Mutating a minibinder against a Rhizobiaceae dehydrogenase

A histidine sits midway along a strand of the target whose backbone is open to pairing with another protein, and a helix runs nearby. The target is an NAD(P)-dependent dehydrogenase of the short-subunit alcohol dehydrogenase family, from Rhizobiaceae, and the binder has 66 residues. Every structure and binding change here comes from computer prediction, with nothing measured.

Target sequence: MKPGSKTHNACRTPPTEGFIEGGQNDAGSHAGKVCVLVGASNPVGFCLAQSFLETGYRVAVGDLDPSDFSSLTAVSGTNLFPVKVNLNRDVYVNSMVDQVYLRWSRVDILVNIAFRRRECAEPLSATDLGLDAVSNLIRVTSAFGSRLQGEELAVVNIAWFDEKSLLEADREAVLQAALRTTTSAMAKKYFDSGLRINAVHTRNARSTSYVQSETLRTLVQAVQFLANPELSGKLTGNVLHIDLKPDDSPFRR

Starting binder: MKKKKLLRIIMLPFYLKGKKYKVKLYIFSGGVVITETEDKDTLNVEAKYDEENNDVYIRVWFKDDD

This is the structural model for those sequences.
Amino acid sequence: MKPGSKTHNACRTPPTEGFIEGGQNDAGSHAGKVCVLVGASNPVGFCLAQSFLETGYRVAVGDLDPSDFSSLTAVSGTNLFPVKVNLNRDVYVNSMVDQVYLRWSRVDILVNIAFRRRECAEPLSATDLGLDAVSNLIRVTSAFGSRLQGEELAVVNIAWFDEKSLLEADREAVLQAALRTTTSAMAKKYFDSGLRINAVHTRNARSTSYVQSETLRTLVQAVQFLANPELSGKLTGNVLHIDLKPDDSPFRR
Amino acid sequence: MKKKKLLRIIMLPFYLKGKKYKVKLYIFSGGVVITETEDKDTLNVEAKYDEENNDVYIRVWFKDDD
């Protein structure tokens, strides 16, 4: 592997410069801080992991099959920690939390990723709405939150619908509404416990892969903003709705 | 100002056609948002704050795309 080449990344995530204070190529400015990405075995999780690693974070990636991160491990060494986890039960989630704390003794950022892809013509099930992802993020957030002893934890919730997804607008709206409501409710519940809980929503960007790529690059920056208390301060319970393409309709509520 | 309180400042880079553009939002109580960008001759920026739901909406596109 050639040292120092950012062009070897499989994801075309934007650089994190421009918004992060401290100068050019500030990859070490967050040394010792820990970011956990849950539901990360997808293109959004990969791009986020690369972005947080490039800015100097130690990154844990939790999913049922995190094997795709093996190539990123070769570049990132001990700063990347893939964790196989089934999110549907407390015991597995608590085991993941224990492993991260055993490894690095802190957690500063939690990103919950609800990634949905449906390639056409398949029968739909109730789980195709993605509501199991809402239950899982509640479980994960509560588990990490219970380990805080006066520390702070920035939580960012994301729903992403891939361009190949068979999308009916009502089904996307259900998942996004559930994530918004859960974000608001959990932020209220944990207001004084050190958690800040926010979400990023993007408008449907399936018109072209170019627009989807730019939306993903902007989403990564929005996550970095919300995750960094020096940038977002005490912001909690907020949903950022980001749209990079004009249309005739007014903003969605 | 009519007693509007500055609640927060949001500054984000947006990526459009391979370039990075900074947009800053000043969010006030009462649902008021002021936007700021050095690229006002190039960009349209539309923003809304729904204070009741604590939702921030940001739409950014090129003026040439109107």

That histidine is His241. Residues numbered above 66 belong to the target, and lower ones to the binder unless stated otherwise. The binder's fifth strand pairs with Val239, His241 and Asp243 through backbone hydrogen bonds, while its first strand lies against the helix bearing Thr218, Gln221 and Phe225. Each round mutates the baseline, the best design so far.

Round 1 makes N54E and D55N in the fifth strand. The short version: likely much worse binding. Asn54 normally hydrogen-bonds to the backbone of Thr236 and Gly237, and Asp55 forms a salt bridge with Arg180. The variant cannot be placed on the target with confidence, so its contacts are unknown and neither mutation can be singled out.

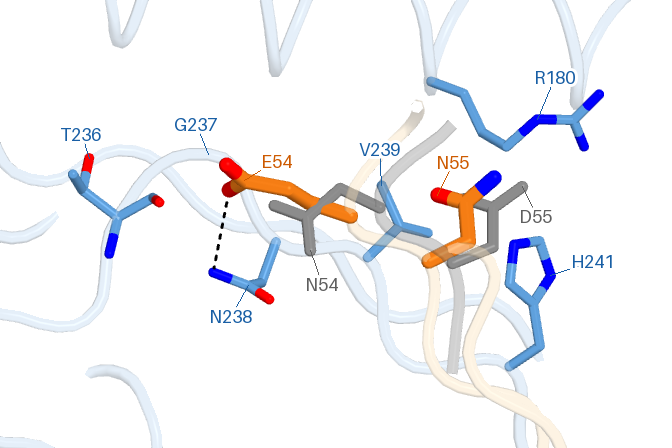
N54E and D55N near target Arg180, Gly237 and His241, with old side chains gray, new ones orange and target residues blue. Here and below, any dashes link polar atoms that lie close in one sampled model; the text follows the consensus of the predictions, so the two can differ.

Round 2 combines I10L and D55A. According to the prediction, this variant binds worse than the baseline. In the first strand, Leu10 rests on Phe225 just as isoleucine does. Ala55, small and uncharged, gives up the Arg180 salt bridge and only grazes His241. That thinner contact is a plausible cause, although Leu12 also loses touch with Ala222.

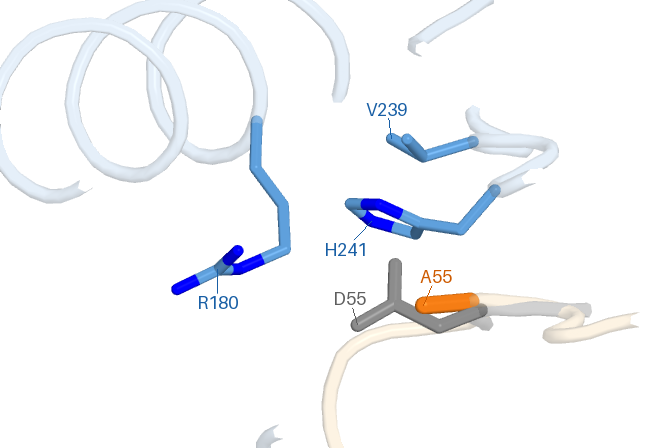
D55A with target Arg180, Val239 and His241.

Round 3 tries K48Q in the fourth strand. The variant is predicted to bind about as well as the baseline. Neither lysine nor glutamine keeps a steady hold on the target, which probably explains why removing the charge matters little.

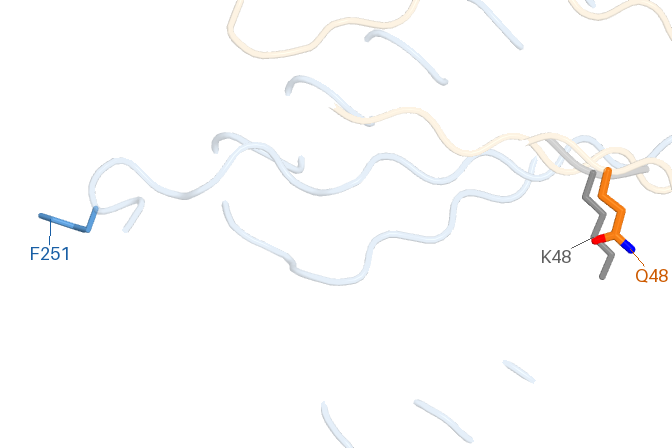
K48Q with target Phe251.

Round 4 reverses a charge in the same strand with E46R. The short version: likely no change in binding. Glu46 lies against Phe251, whereas arginine finds no lasting partner, so this contact appears dispensable.

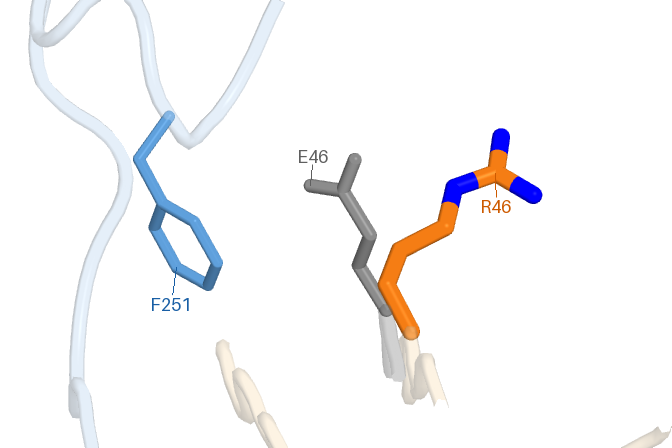
E46R with target Phe251.

Round 5 pairs N54Y with V56A. The prediction has this variant binding worse than the baseline. Tyr54 still lies on Gly237 and Asn238 but lacks asparagine's hydrogen bonds to the target loop. Ala56 preserves the strand pairing, which needs only backbone, yet no longer reaches Leu240. Either loss could contribute.

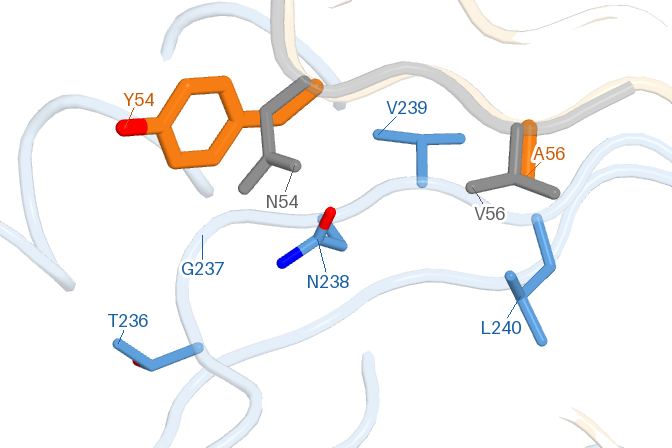
N54Y and V56A with target Thr236 through Leu240.

Round 6 makes N54F and V60L. The variant is expected to bind far worse. Phe54 makes only glancing contact, losing both the loop hydrogen bonds and the backbone pairing with Val239, while Leu60 keeps valine's bond to Asp243. The visible damage is at position 54, suggesting that this end of the strand has loosened, though a role for V60L cannot be excluded.

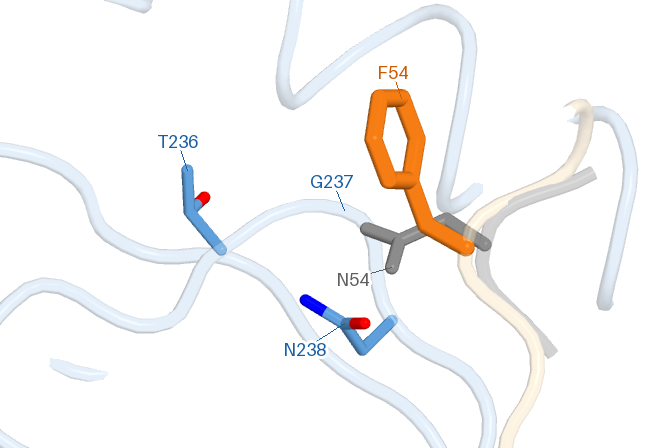
N54F with target Thr236, Gly237 and Asn238.

Round 7 brings together M11F, P13I, K48R and R59F. The short version: binding is likely unchanged. Phe11 settles on Phe225, which methionine only brushes, and Arg48 reaches Phe251. Ile13 keeps proline's contact with Gln221 but loses the target's Phe19. Phe59 trades a salt bridge with Asp243 for packing on Pro246 and Ser249, and removes a positive charge from beside Arg203. Gains and losses may cancel, or each may be small.

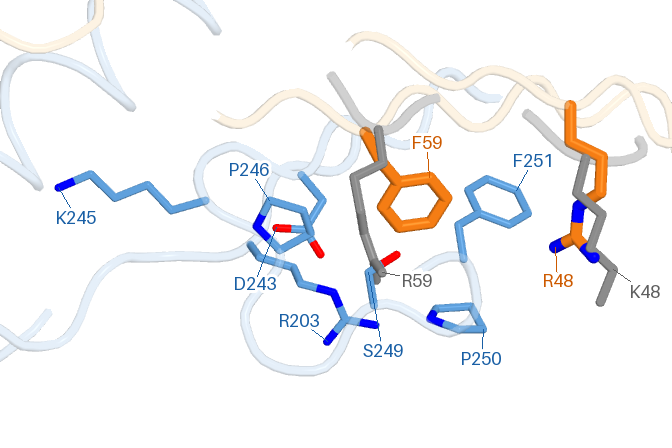
R59F and K48R with target Arg203, Asp243, Pro246 and Phe251.

Round 8 tests D55F and R59Q. According to the prediction, the variant binds worse than the baseline. Phe55 leans on Arg180, Val239 and His241 but offers no polar bond. Gln59 replaces the Asp243 salt bridge with a hydrogen bond and adds another to the Lys245 backbone. The binder also shifts on the target. Since round 7 tolerates losing Arg59, suspicion falls more on position 55.

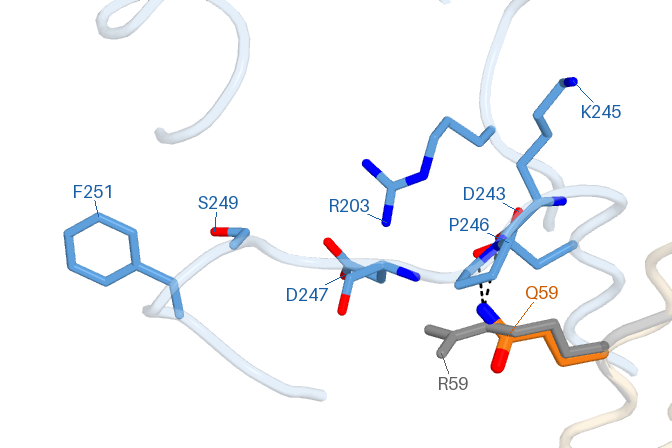
R59Q with target Arg203, Asp243, Lys245 and Pro246.

Round 9 makes M11T and Y15F in the first strand. The variant is predicted to bind better, and it becomes the baseline. Thr11, like methionine, hardly meets the target. Phe15, lacking the tyrosine hydroxyl, exchanges contact with the target's Pro14 for Glu214 while staying on Arg217 and Gln221. Phe14 also gains Ile242. The strand may sit more snugly, but the credit cannot be divided between the mutations.

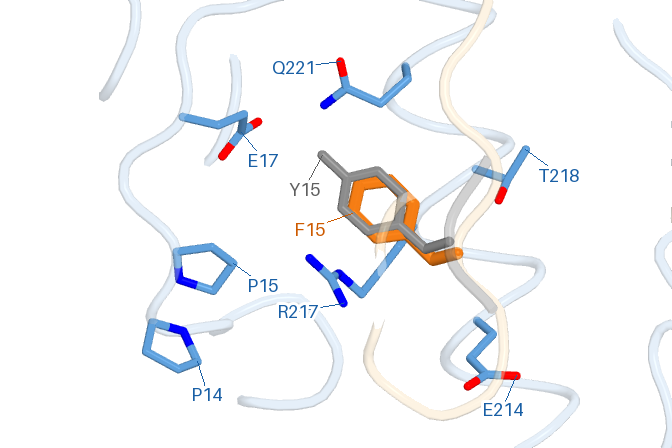
Y15F with target Pro14, Glu214, Arg217, Thr218 and Gln221.

Round 10 introduces L16K at the end of that strand. The short version: likely no change in binding. Leucine's hydrophobic contact with Leu244 disappears, and lysine only skims Glu214, forming no salt bridge. Several neighboring contacts rearrange or drop out. Leucine seems not to be essential here, and it stays only because lysine brings no gain.

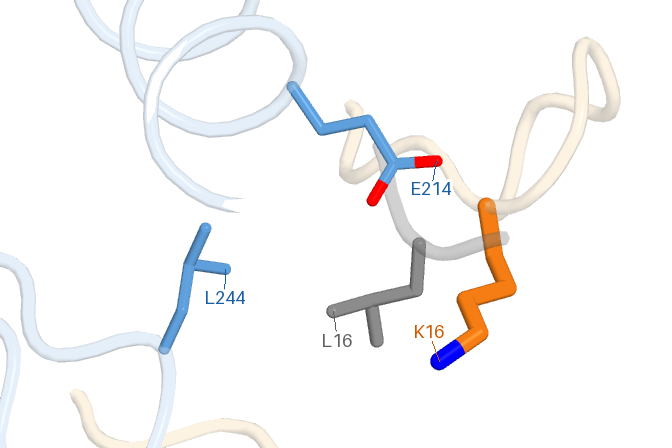
L16K with target Glu214 and Leu244.

Round 11 tries P13Y. The prediction favors this variant over the baseline, so Tyr13 is carried forward. Both residues pack on Gln221, and farther away Arg59 gains Lys245 while losing a salt bridge with Asp247. These contacts do not explain the improvement. Tyrosine does offer a broader surface and generally suits a strand better than proline, which may help.

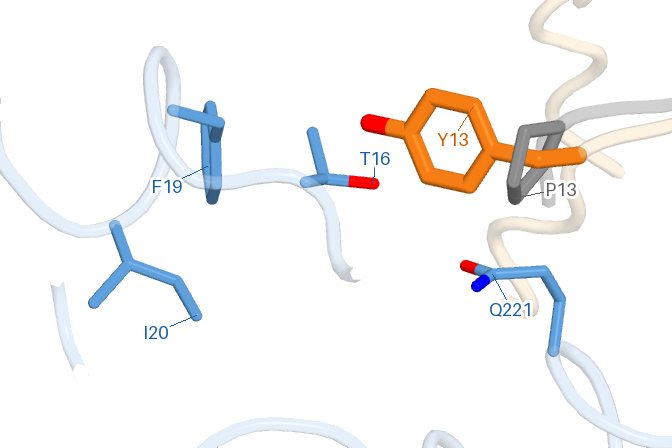
P13Y with target Phe19, Ile20 and Gln221.

Round 12 combines V56L and Y57Q. The variant is expected to bind far worse. Leu56 retains valine's backbone bonds and its Leu240 contact. Gln57 still touches His241 and adds Phe251, while Arg59 leaves Lys245 and comes near the like-charged Arg252. Losing an aromatic ring against His241 could be costly, but the contacts hardly account for so large a drop.

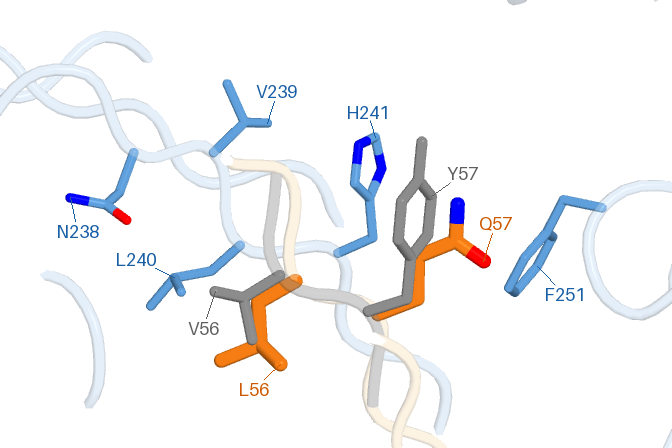
V56L and Y57Q with target Leu240, His241 and Phe251.

Round 13 makes I10F, K20W, N54K and D55H. The short version: likely better binding, and all four enter the baseline. Phe10 extends isoleucine's contacts with Phe225 and Leu240 to include Leu235, filling more of a hydrophobic patch. In the second strand, Lys20 has no steady partner in the outgoing baseline, whereas the broad ring of Trp20 meets Arg217, Gln221 and the target's Thr13, Pro14 and Pro15.

Lys54 gives up the loop hydrogen bonds but keeps the Val239 pairing. His55 loses the Arg180 salt bridge while hydrogen-bonding to His241, as aspartate does in the outgoing baseline. The binder shifts as well. Added packing may outweigh the polar losses, though no mutation is isolated. Evidently neither Asn54 nor Asp55 is indispensable, despite the earlier setbacks.

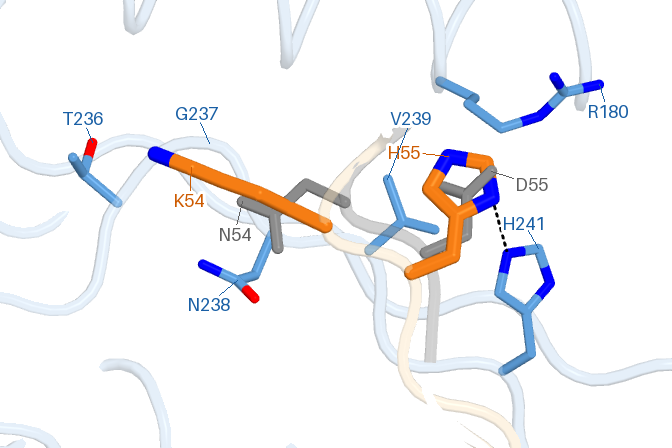
N54K and D55H with target Arg180, Gly237, Asn238, Val239 and His241.

Round 14 restores a hydroxyl with F15Y. According to the prediction, the variant binds no differently from the baseline, and Phe15 stays. Tyrosine keeps the same packing and adds a hydrogen bond to Arg217, to no apparent benefit. In this setting either ring serves, which cautions against crediting round 9 to Y15F alone.

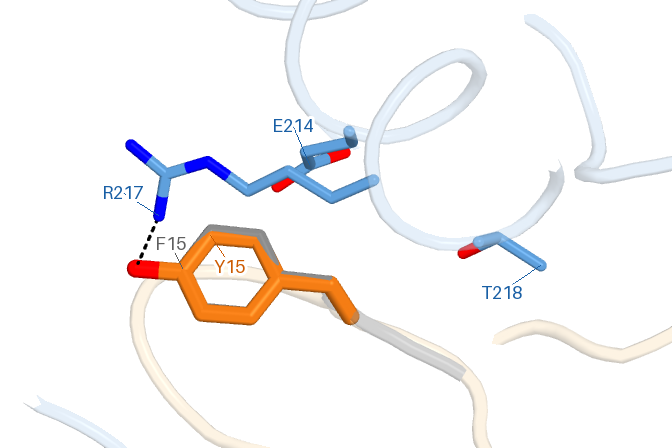
F15Y with target Glu214, Arg217 and Thr218.

Round 15 makes V56L by itself. The variant is predicted to bind about as well, and Val56 stays. Leucine again preserves the strand pairing and the Leu240 contact. This points toward Y57Q as the trouble in round 12, although the baseline has changed since then.

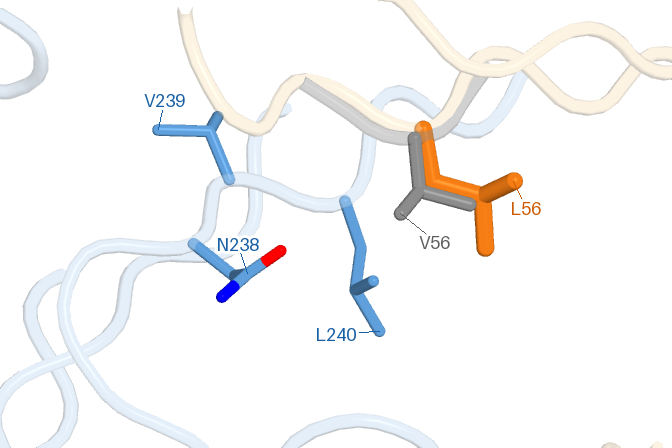
V56L with target Asn238, Val239 and Leu240.

The best design overall comes from round 13 and carries I10F, M11T, P13Y, Y15F, K20W, N54K and D55H. Its interface is modelled with confidence, and it is predicted to bind far better than the starting binder.

Final binder: MKKKKLLRIFTLYFFLKGKWYKVKLYIFSGGVVITETEDKDTLNVEAKYDEENKHVYIRVWFKDDD

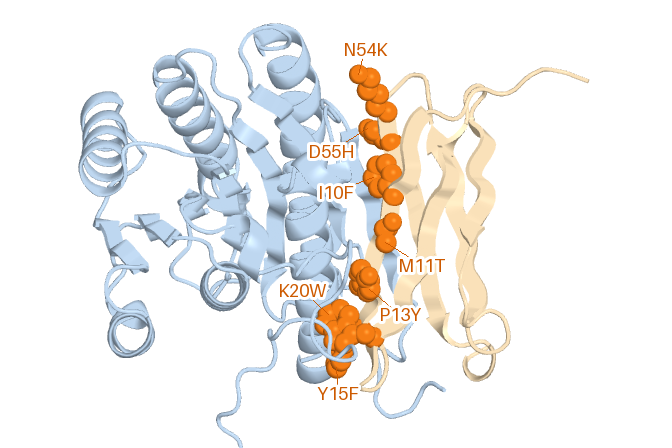
The whole final complex, with the target pale blue, the binder pale orange and side chains that differ from the start as orange spheres.

For this target, the predictions favor a binder strand, here positions 54 to 60, that stays paired with Val239, His241 and Asp243. Along it they favor valine or leucine at 56 against Leu240, and probably tyrosine at 57 against His241. Position 55 fares best with aspartate or histidine, both able to hydrogen-bond to His241, and position 54 with asparagine or lysine. Glutamate or an aromatic ring at 54, asparagine, alanine or phenylalanine at 55, alanine at 56 and glutamine at 57 are best avoided, though each is seen only alongside another mutation.

Against the helix and its surroundings, the predictions favor broad aromatic side chains: phenylalanine at 10 on Phe225, Leu235 and Leu240, tyrosine at 13 on Gln221, either of those rings at 15 on Arg217, and tryptophan at 20 against the target's Pro14 and Pro15. Of these, only Tyr13 shows a predicted gain on its own. Changing the charge at 16, 46 or 48 appears to offer little.